# Fitting an antibody to an acidic patch on a halobacterial regulator

A surface crowded with glutamate and aspartate is an awkward thing to bind. Carboxylates are well hydrated, and a binder that covers them must repay the lost water with hydrogen bonds or opposite charges. Our target, a winged helix-turn-helix transcriptional regulator from Halobacteria, poses this problem on its helices and its C-terminal tail.

Target: MGDSDESGDRGGRRPVVSDEQILELILDSSDPVVSAPELASEFPVSKTAVYKRLRDLQDRRLVDSKKIGQGRAWWITSEGREFLDDPE

Starting antibody Fv: VH: QVQLVESGPALVKPTQTLTLTCSFSGFSLNDDNRGVSWIRQPPGKALEWLALIMYDDEKEYSSSLKTRLTISKDTSKSQVVLTMTNMDPVDTATYYCARTKERFLNGYYYINLWGRGTLVTVSS VL: QPVLTQPPSASGTPGQRVTISCSGSSSITENYYVSWYQQVPGTAPKLLIYGDGHRRSGVPDRFSGSKSATSASLAISGLQSEDEADYYCAASDSRHGRTHVFGGGTKLTVL

Structure prediction before any mutation:
């Protein structure tokens, strides 16, 4: 399990959560926006790891966010939806 | 360019076994939660789903036709093969292969890319 | 397997809103997800709506899908002549993953 197994995962041998899985969860949510804690509850990763992934996705314009009170709301963009829709 | 292309067209006689090959490009069945379905459409009639093979080799068949169908894949060649035994004139149809996607959380399937279709004619 | 029933035909004039129904056995709302496909005569079908109401990228927003207790609906607002096609609903069973069942199709005529 050493360095050869640690391709970006610190918690063990759990499958890496993909960008696609994060975007699908946001899109398939019954709520129009989600928070990082809500997303973390669905995956075997820490809140800090989820937040870093969301920031990376935002840098790529696949999600967007807004500060609301003490938290942050996240949602999928049209570019994120295109990323999820396999090309034709 | 992403596409799927069915082999054929084909002319078969009653009782013969039909073999169709779907050749696809621009995507891989190594990608999680993707598969290939086969669907047919008799002339002037409705679409009928036949079979599915997923990236992890899980297979599903139409319950009414499952004793006649076999689906397999060769990931290295980007091909999926359908065989259908004991063909009959009522099996005359356009056969499509199509890329199928399964959603991670909810597990439902939908078809997000269709091939052009190939005509299979069964006549004595 | 569930049977999906669609009206065999529907019609409207340009600019109108048309709804195409897709009715199944009494359990389609809780165990099944619906997708909708458009087939222009002589061509392969293409995906319009998946997951009951998610529009595929590039599909005009005048197409929308919804689902209620025993049926699903495709609505086309601002009807245009190029919308004349056959429309199919399909359902998949989220718990079994076994089958993908199509409705009988609806021929939409734009008058």
């Amino acid at each position: 399990m050493g360095d050869s197994d640690e391709s970006g995962d610190r918690g063990g041998r759990r499958p890496v959560v993909s960008d696609e899985q994060i975007l699908e969860l946001i899109l398939d949510s019954s709520d129009p926006v989600v928070s990082a804690p809500e997303l973390a509850s669905e995956f075997p990763v820490s809140k800090t790891a989820v937040y870093k992934r969301l920031r990376d996705l935002q840098d790529r314009r696949l999600v967007d966010s807004k500060k609301i009170g003490q938290g942050r709301a996240w949602w999928i963009t049209s570019e994120g939806r295109e990323f999820l829709d396999d090309p034709e | 360019q992403v596409q799927l292309v069915e082999s054929g067209p084909a002319l078969v006689k009653p009782t013969q076994t039909l073999t169709l090959t779907c050749s696809f490009s621009g995507f891989s069945l190594n990608d999680d939660n993707r598969g290939v379905s086969w669907i047919r459409q008799p002339p002037g009639k409705a679409l009928e789903w036949l079979a599915l093979i997923m990236y992890d080799d899980e297979k599903e068949y139409s319950s009414s036709l499952k004793t006649r169908l076999t689906i397999s894949k060769d990931t290295s060649k980007s091909q999926v093969v359908l065989t259908m035994t004991n063909m009959d004139p009522v099996d005359t149809a356009t056969y499509y292969c199509a890329r199928t996607k399964e959603r991670f959380l909810n597990g439902y399937y939908y078809i997000n890319l269709w091939g052009r279709g190939t005509l299979v004619t069964v006549s004595s | 397997q569930p049977v999906l029933t669609q009206p065999p035909s529907a019609s409207g004039t340009p600019g109108q809103r048309v709804t195409i129904s897709c009715s199944g056995s009494s359990s389609i709302t809780e165990n099944y997800y619906v997708s909708w496909y458009q087939q222009v005569p002589g061509t392969a079908p293409k995906l319009l709506i998946y997951g009951d109401g998610h529009r595929r990228s590039g599909v005009p927003d005048r197409f929308s899908g919804s689902k209620s207790a025993t049926s699903a609906s495709l609505a086309i607002s601002g009807l245009q002549s190029e919308d004349e096609a056959d429309y199919y609903c399909a359902a998949s069973d989220s718990r079994h993953g076994r089958t993908h069942v199509f409705g009988g199709g609806t021929k939409l005529t734009v008058l």

All structures and outcomes here come from computation, not experiment. Numbering runs sequentially along each chain. Binder residues carry HC (heavy chain) or LC (light chain), and unmarked residues belong to the target. Each mutant is built on and compared with the baseline, the best design so far.

## CDR-H3 and its neighbours

For HC R103E, F104L and N112K together, the predicted call is: far worse. The model finds no reliable placement for this mutant. In the baseline, HC R103 forms salt bridges with E24 and D28, HC F104 rests on Q21 and F43, and HC N112 hydrogen-bonds to D86. A glutamate facing carboxylates is a plausible culprit, though the replacements cannot be separated.

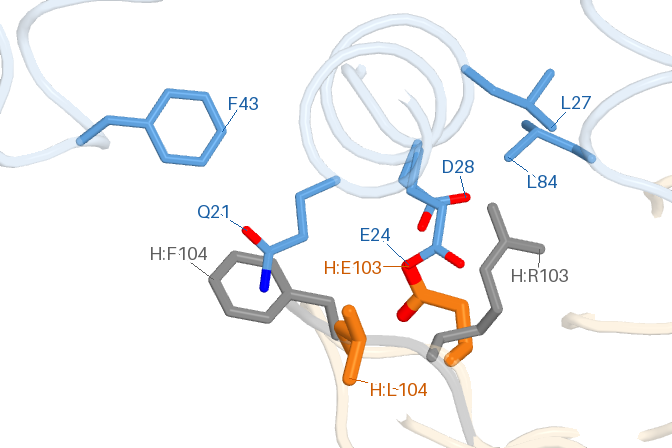
HC R103E and F104L overlaid on the baseline pose near Q21, E24, D28 and F43, with old side chains gray, new ones orange and target residues blue. The close-ups each come from a single predicted structure, whose polar contacts are dashed; the text counts only contacts that most of the models share.

Seemingly, the predicted affinity of the HC F104D, LC S57H mutant is far lower, and its pose is again uncertain. Aspartate brings negative charge close to E24, while histidine displaces a small serine that touches E82 and hydrogen-bonds to D85. Either could be costly.

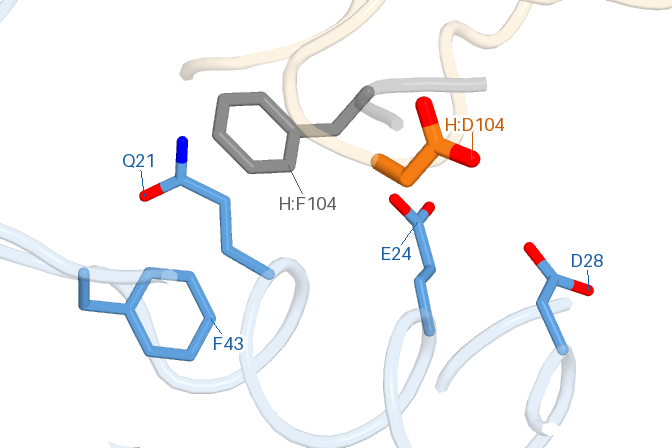
HC F104D with Q21, E24, D28 and F43.

Summed up in a word, the prediction for HC R103F and F104L with LC G53R is "better". HC F103 gives up the salt bridges but lies against E24 and D28. HC L104 keeps Q21 and a backbone hydrogen bond to E24, losing F43. LC R53 reaches the D28 backbone, where glycine made no lasting contact. The pose shifts too, so credit cannot be assigned, but the combination does without a charge at HC 103. It becomes the baseline.

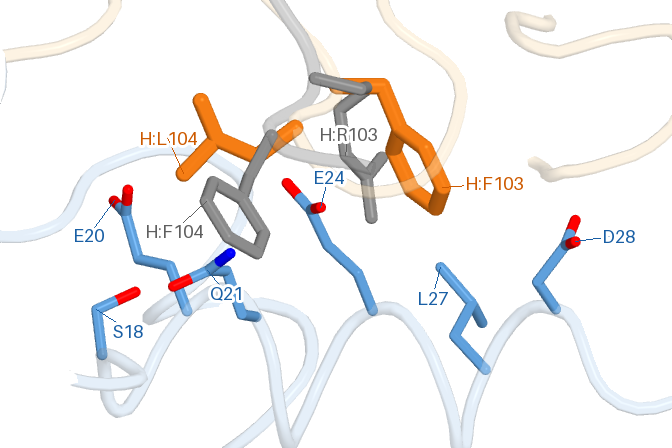
HC R103F and F104L near Q21, E24 and D28, with the old binder overlaid on the new pose.

The HC Y108W mutant is expected to bind less avidly than the baseline. Neither ring holds a contact with the target, yet HC L105 loses touch with D28. The larger ring may disturb the loop indirectly.

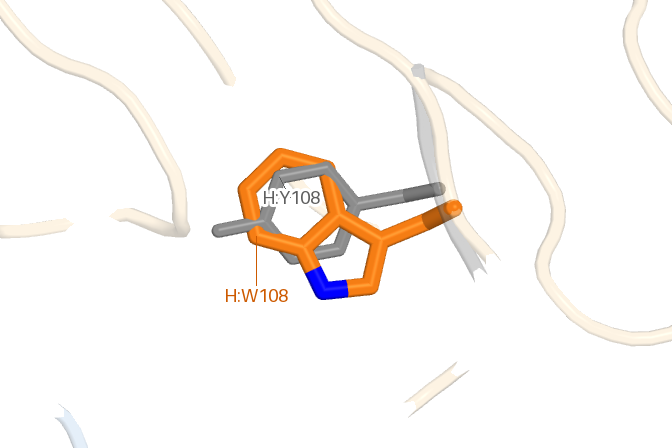
HC Y108W, with no target residue near enough to draw.

With HC Y55L, L104R and Y110F introduced, predicted affinity holds about steady. HC 55 stays clear of the target, HC R104 keeps the backbone bond to E24 but gains no salt bridge, and HC F110 meets D85. In the shifted pose, HC L105 trades L25 and D28 for Q21. Gains and losses may cancel, and the baseline stays.

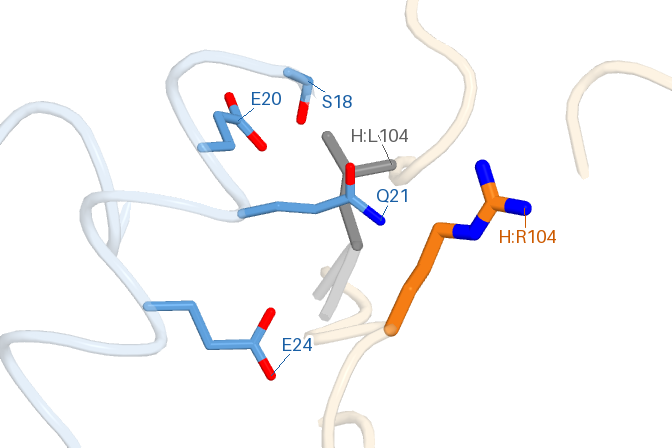
HC L104R with S18, E20, Q21 and E24.

For HC F103L alone, the predicted call is: far worse. No dependable pose emerges. Leucine is also hydrophobic, so the phenylalanine probably contributes through shape, with a flat ring spanning E24 and D28.

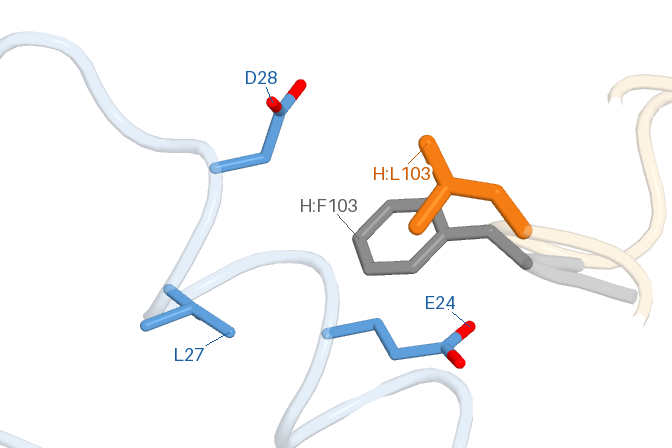
HC F103L with E24, L27 and D28.

Combining HC R34S and F103W with LC S57D apparently lowers predicted affinity sharply, leaving the pose unresolved. Serine removes the long side chain that reaches P87, tryptophan enlarges the ring beside E24, and aspartate puts an acid next to D85. Tryptophan cannot be judged separately here.

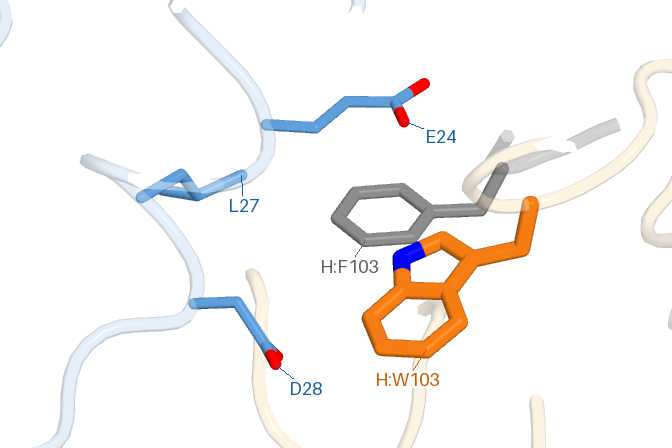
HC F103W overlaid on the baseline pose with E24, L27 and D28.

In a word, HC L104V with N106R is predicted to be "better". Valine preserves the Q21 contact and the backbone bond to E24. Where asparagine only grazed D28, arginine lies against it and forms a salt bridge. Elsewhere, HC R34 pairs with E20, while LC H54 loses its bond to D28. The new charge pair is an appealing explanation, though it is not tested alone. Both replacements carry forward.

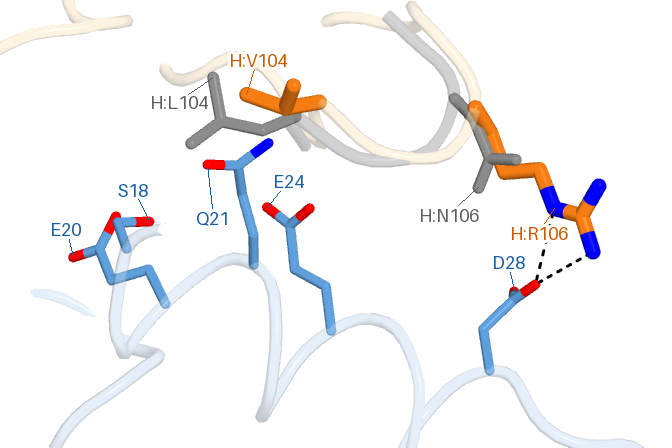
HC L104V and N106R with Q21, E24 and D28.

The HC L105V mutant is likely, in the model, to bind more avidly than the baseline. Leucine touches E24, L25 and D28, whereas valine settles against Q21, E24 and F43, keeping the backbone bond to E24. The compact, branched side chain seems to suit this partly nonpolar spot better. This is the new baseline.

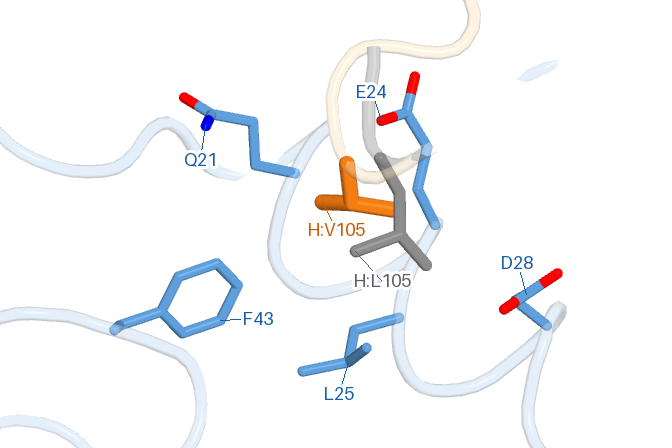
HC L105V with Q21, E24, L25, D28 and F43.

## Around the target's tail

With HC R34K introduced, predicted affinity falls. Arginine forms salt bridges with E20 and D86, while lysine merely brushes P87. The pose shifts, and HC V2 leaves P87 and E88. Since the charge is unchanged, arginine's reach and broad guanidinium group probably matter.

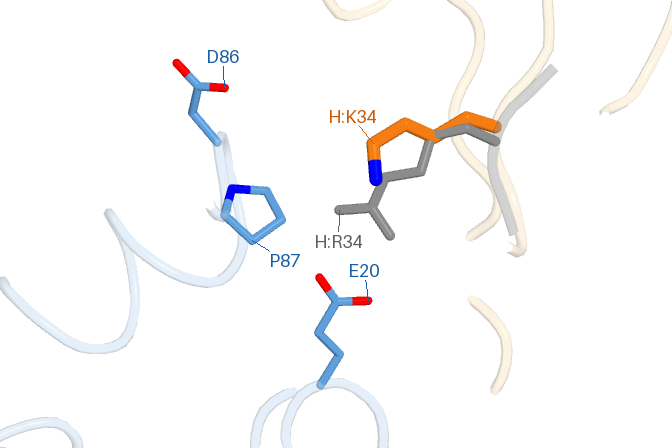
HC R34K with E20, D86 and P87.

For HC R34D and N112H with LC R56K, the predicted call is: far worse. The model cannot place this mutant with confidence. Aspartate would be expected to repel E20 and D86. The other replacements alter the HC N112 bond to D86 and the hold of LC R56 on D85, D86 and E88, so the blame may be shared.

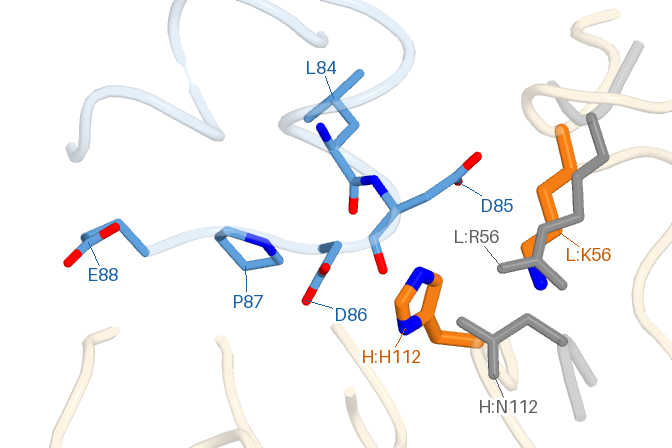
LC R56K and HC N112H with D85, D86, P87 and E88.

The LC Y50M mutant seems to have far lower predicted affinity. This framework tyrosine leans on L27 and hydrogen-bonds to D85, linking the helix to the tail. Methionine has no hydroxyl and scarcely reaches L27. The pose moves and HC R34 loses D86, suggesting that the tyrosine helps position the whole Fv.

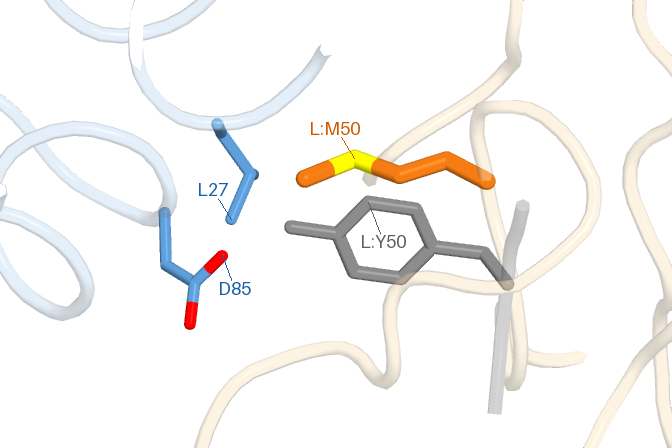
LC Y50M with L27 and D85.

## Across the helix and the tail

The short verdict on HC V105N with LC R53Q and S57Y is a predicted "much worse". Asparagine bonds to the Q21 backbone but abandons F43. Glutamine loses the arginine's bonds to the D28 and S29 backbone. Tyrosine touches E82 and D85 but lacks serine's side-chain bond to D85. Any of these losses could contribute.

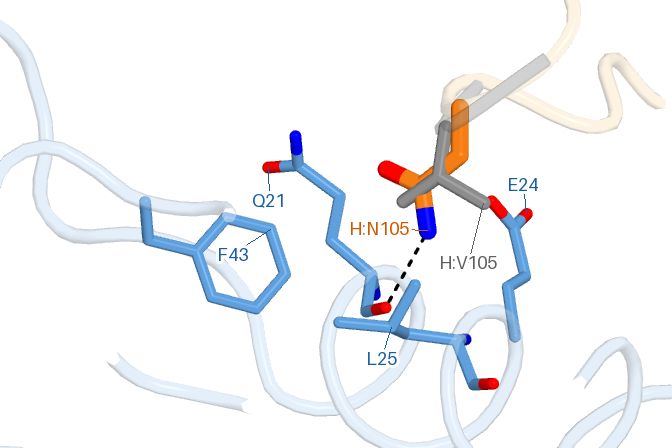
HC V105N with Q21, E24, L25 and F43.

The HC V105W, LC R56N mutant is expected to bind far less avidly. Tryptophan spreads over Q21, E24, L25 and F43, but the backbone bond to E24 disappears. Asparagine hardly meets D85 and forfeits the arginine's D86 backbone bond and E88 salt bridge. The wider packing apparently cannot make up for these losses.

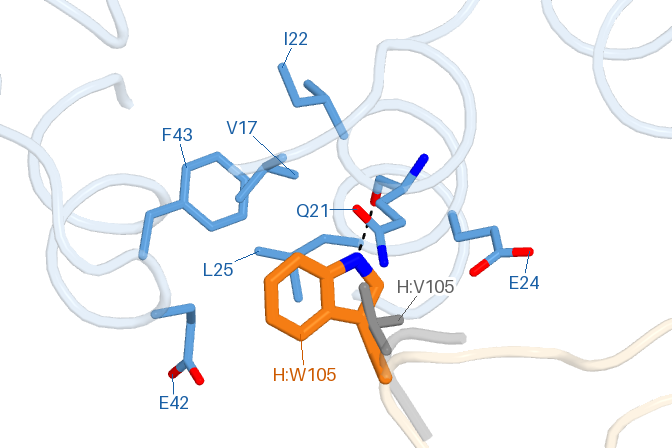
HC V105W with Q21, E24, L25 and F43.

With HC R34K and F103M introduced, predicted affinity drops steeply. Lysine again makes no salt bridge, and methionine touches E24 and L84 instead of E24 and D28 as the pose shifts. The drop exceeds that of HC R34K alone, which suggests that losing the ring adds a cost.

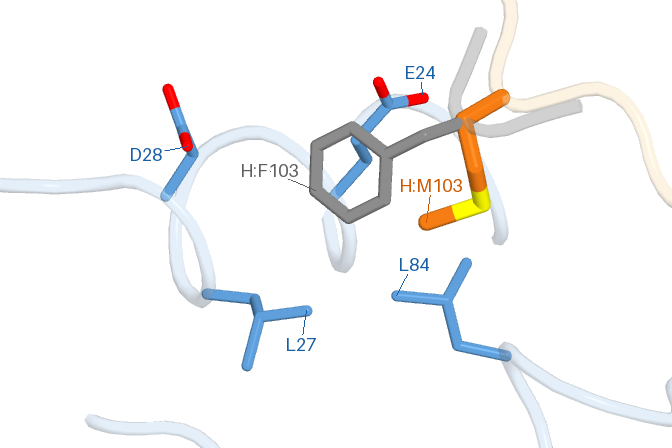
HC F103M with E24, L27, D28 and L84.

## What the site asks for

The best design carries HC R103F, F104V, L105V and N106R, plus LC G53R. It has a confidently modelled interface and is predicted to bind far better than the start.

Final design: VH: QVQLVESGPALVKPTQTLTLTCSFSGFSLNDDNRGVSWIRQPPGKALEWLALIMYDDEKEYSSSLKTRLTISKDTSKSQVVLTMTNMDPVDTATYYCARTKEFVVRGYYYINLWGRGTLVTVSS VL: QPVLTQPPSASGTPGQRVTISCSGSSSITENYYVSWYQQVPGTAPKLLIYGDRHRRSGVPDRFSGSKSATSASLAISGLQSEDEADYYCAASDSRHGRTHVFGGGTKLTVL

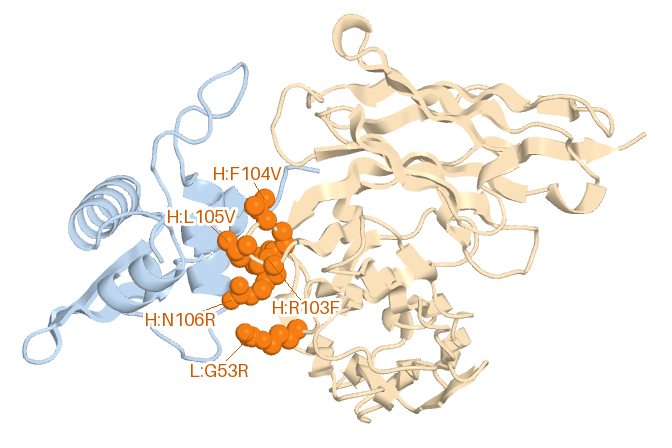
The final complex, with the target pale blue, the binder pale orange and side chains that differ from the start as orange spheres.

Along the helix, the predictions favor shape: phenylalanine at HC 103 across E24 and D28, and valine at HC 105 against Q21 and F43. HC 104 is more tolerant, with its backbone bonding to E24. Arginines at HC 106 and LC 53 engage D28, although each arrives alongside other replacements.

Toward the tail, they favor arginine at HC 34 for E20 and D86, and tyrosine at LC 50 for L27 and D85. On less direct evidence, LC R56 and S57 are worth keeping. HC R99 and K101 also form salt bridges but are never varied.

The predictions argue against new acids facing this surface, flexible aliphatic substitutes for the key rings, lysine as a stand-in for arginine at HC 34, and extra bulk at HC 108.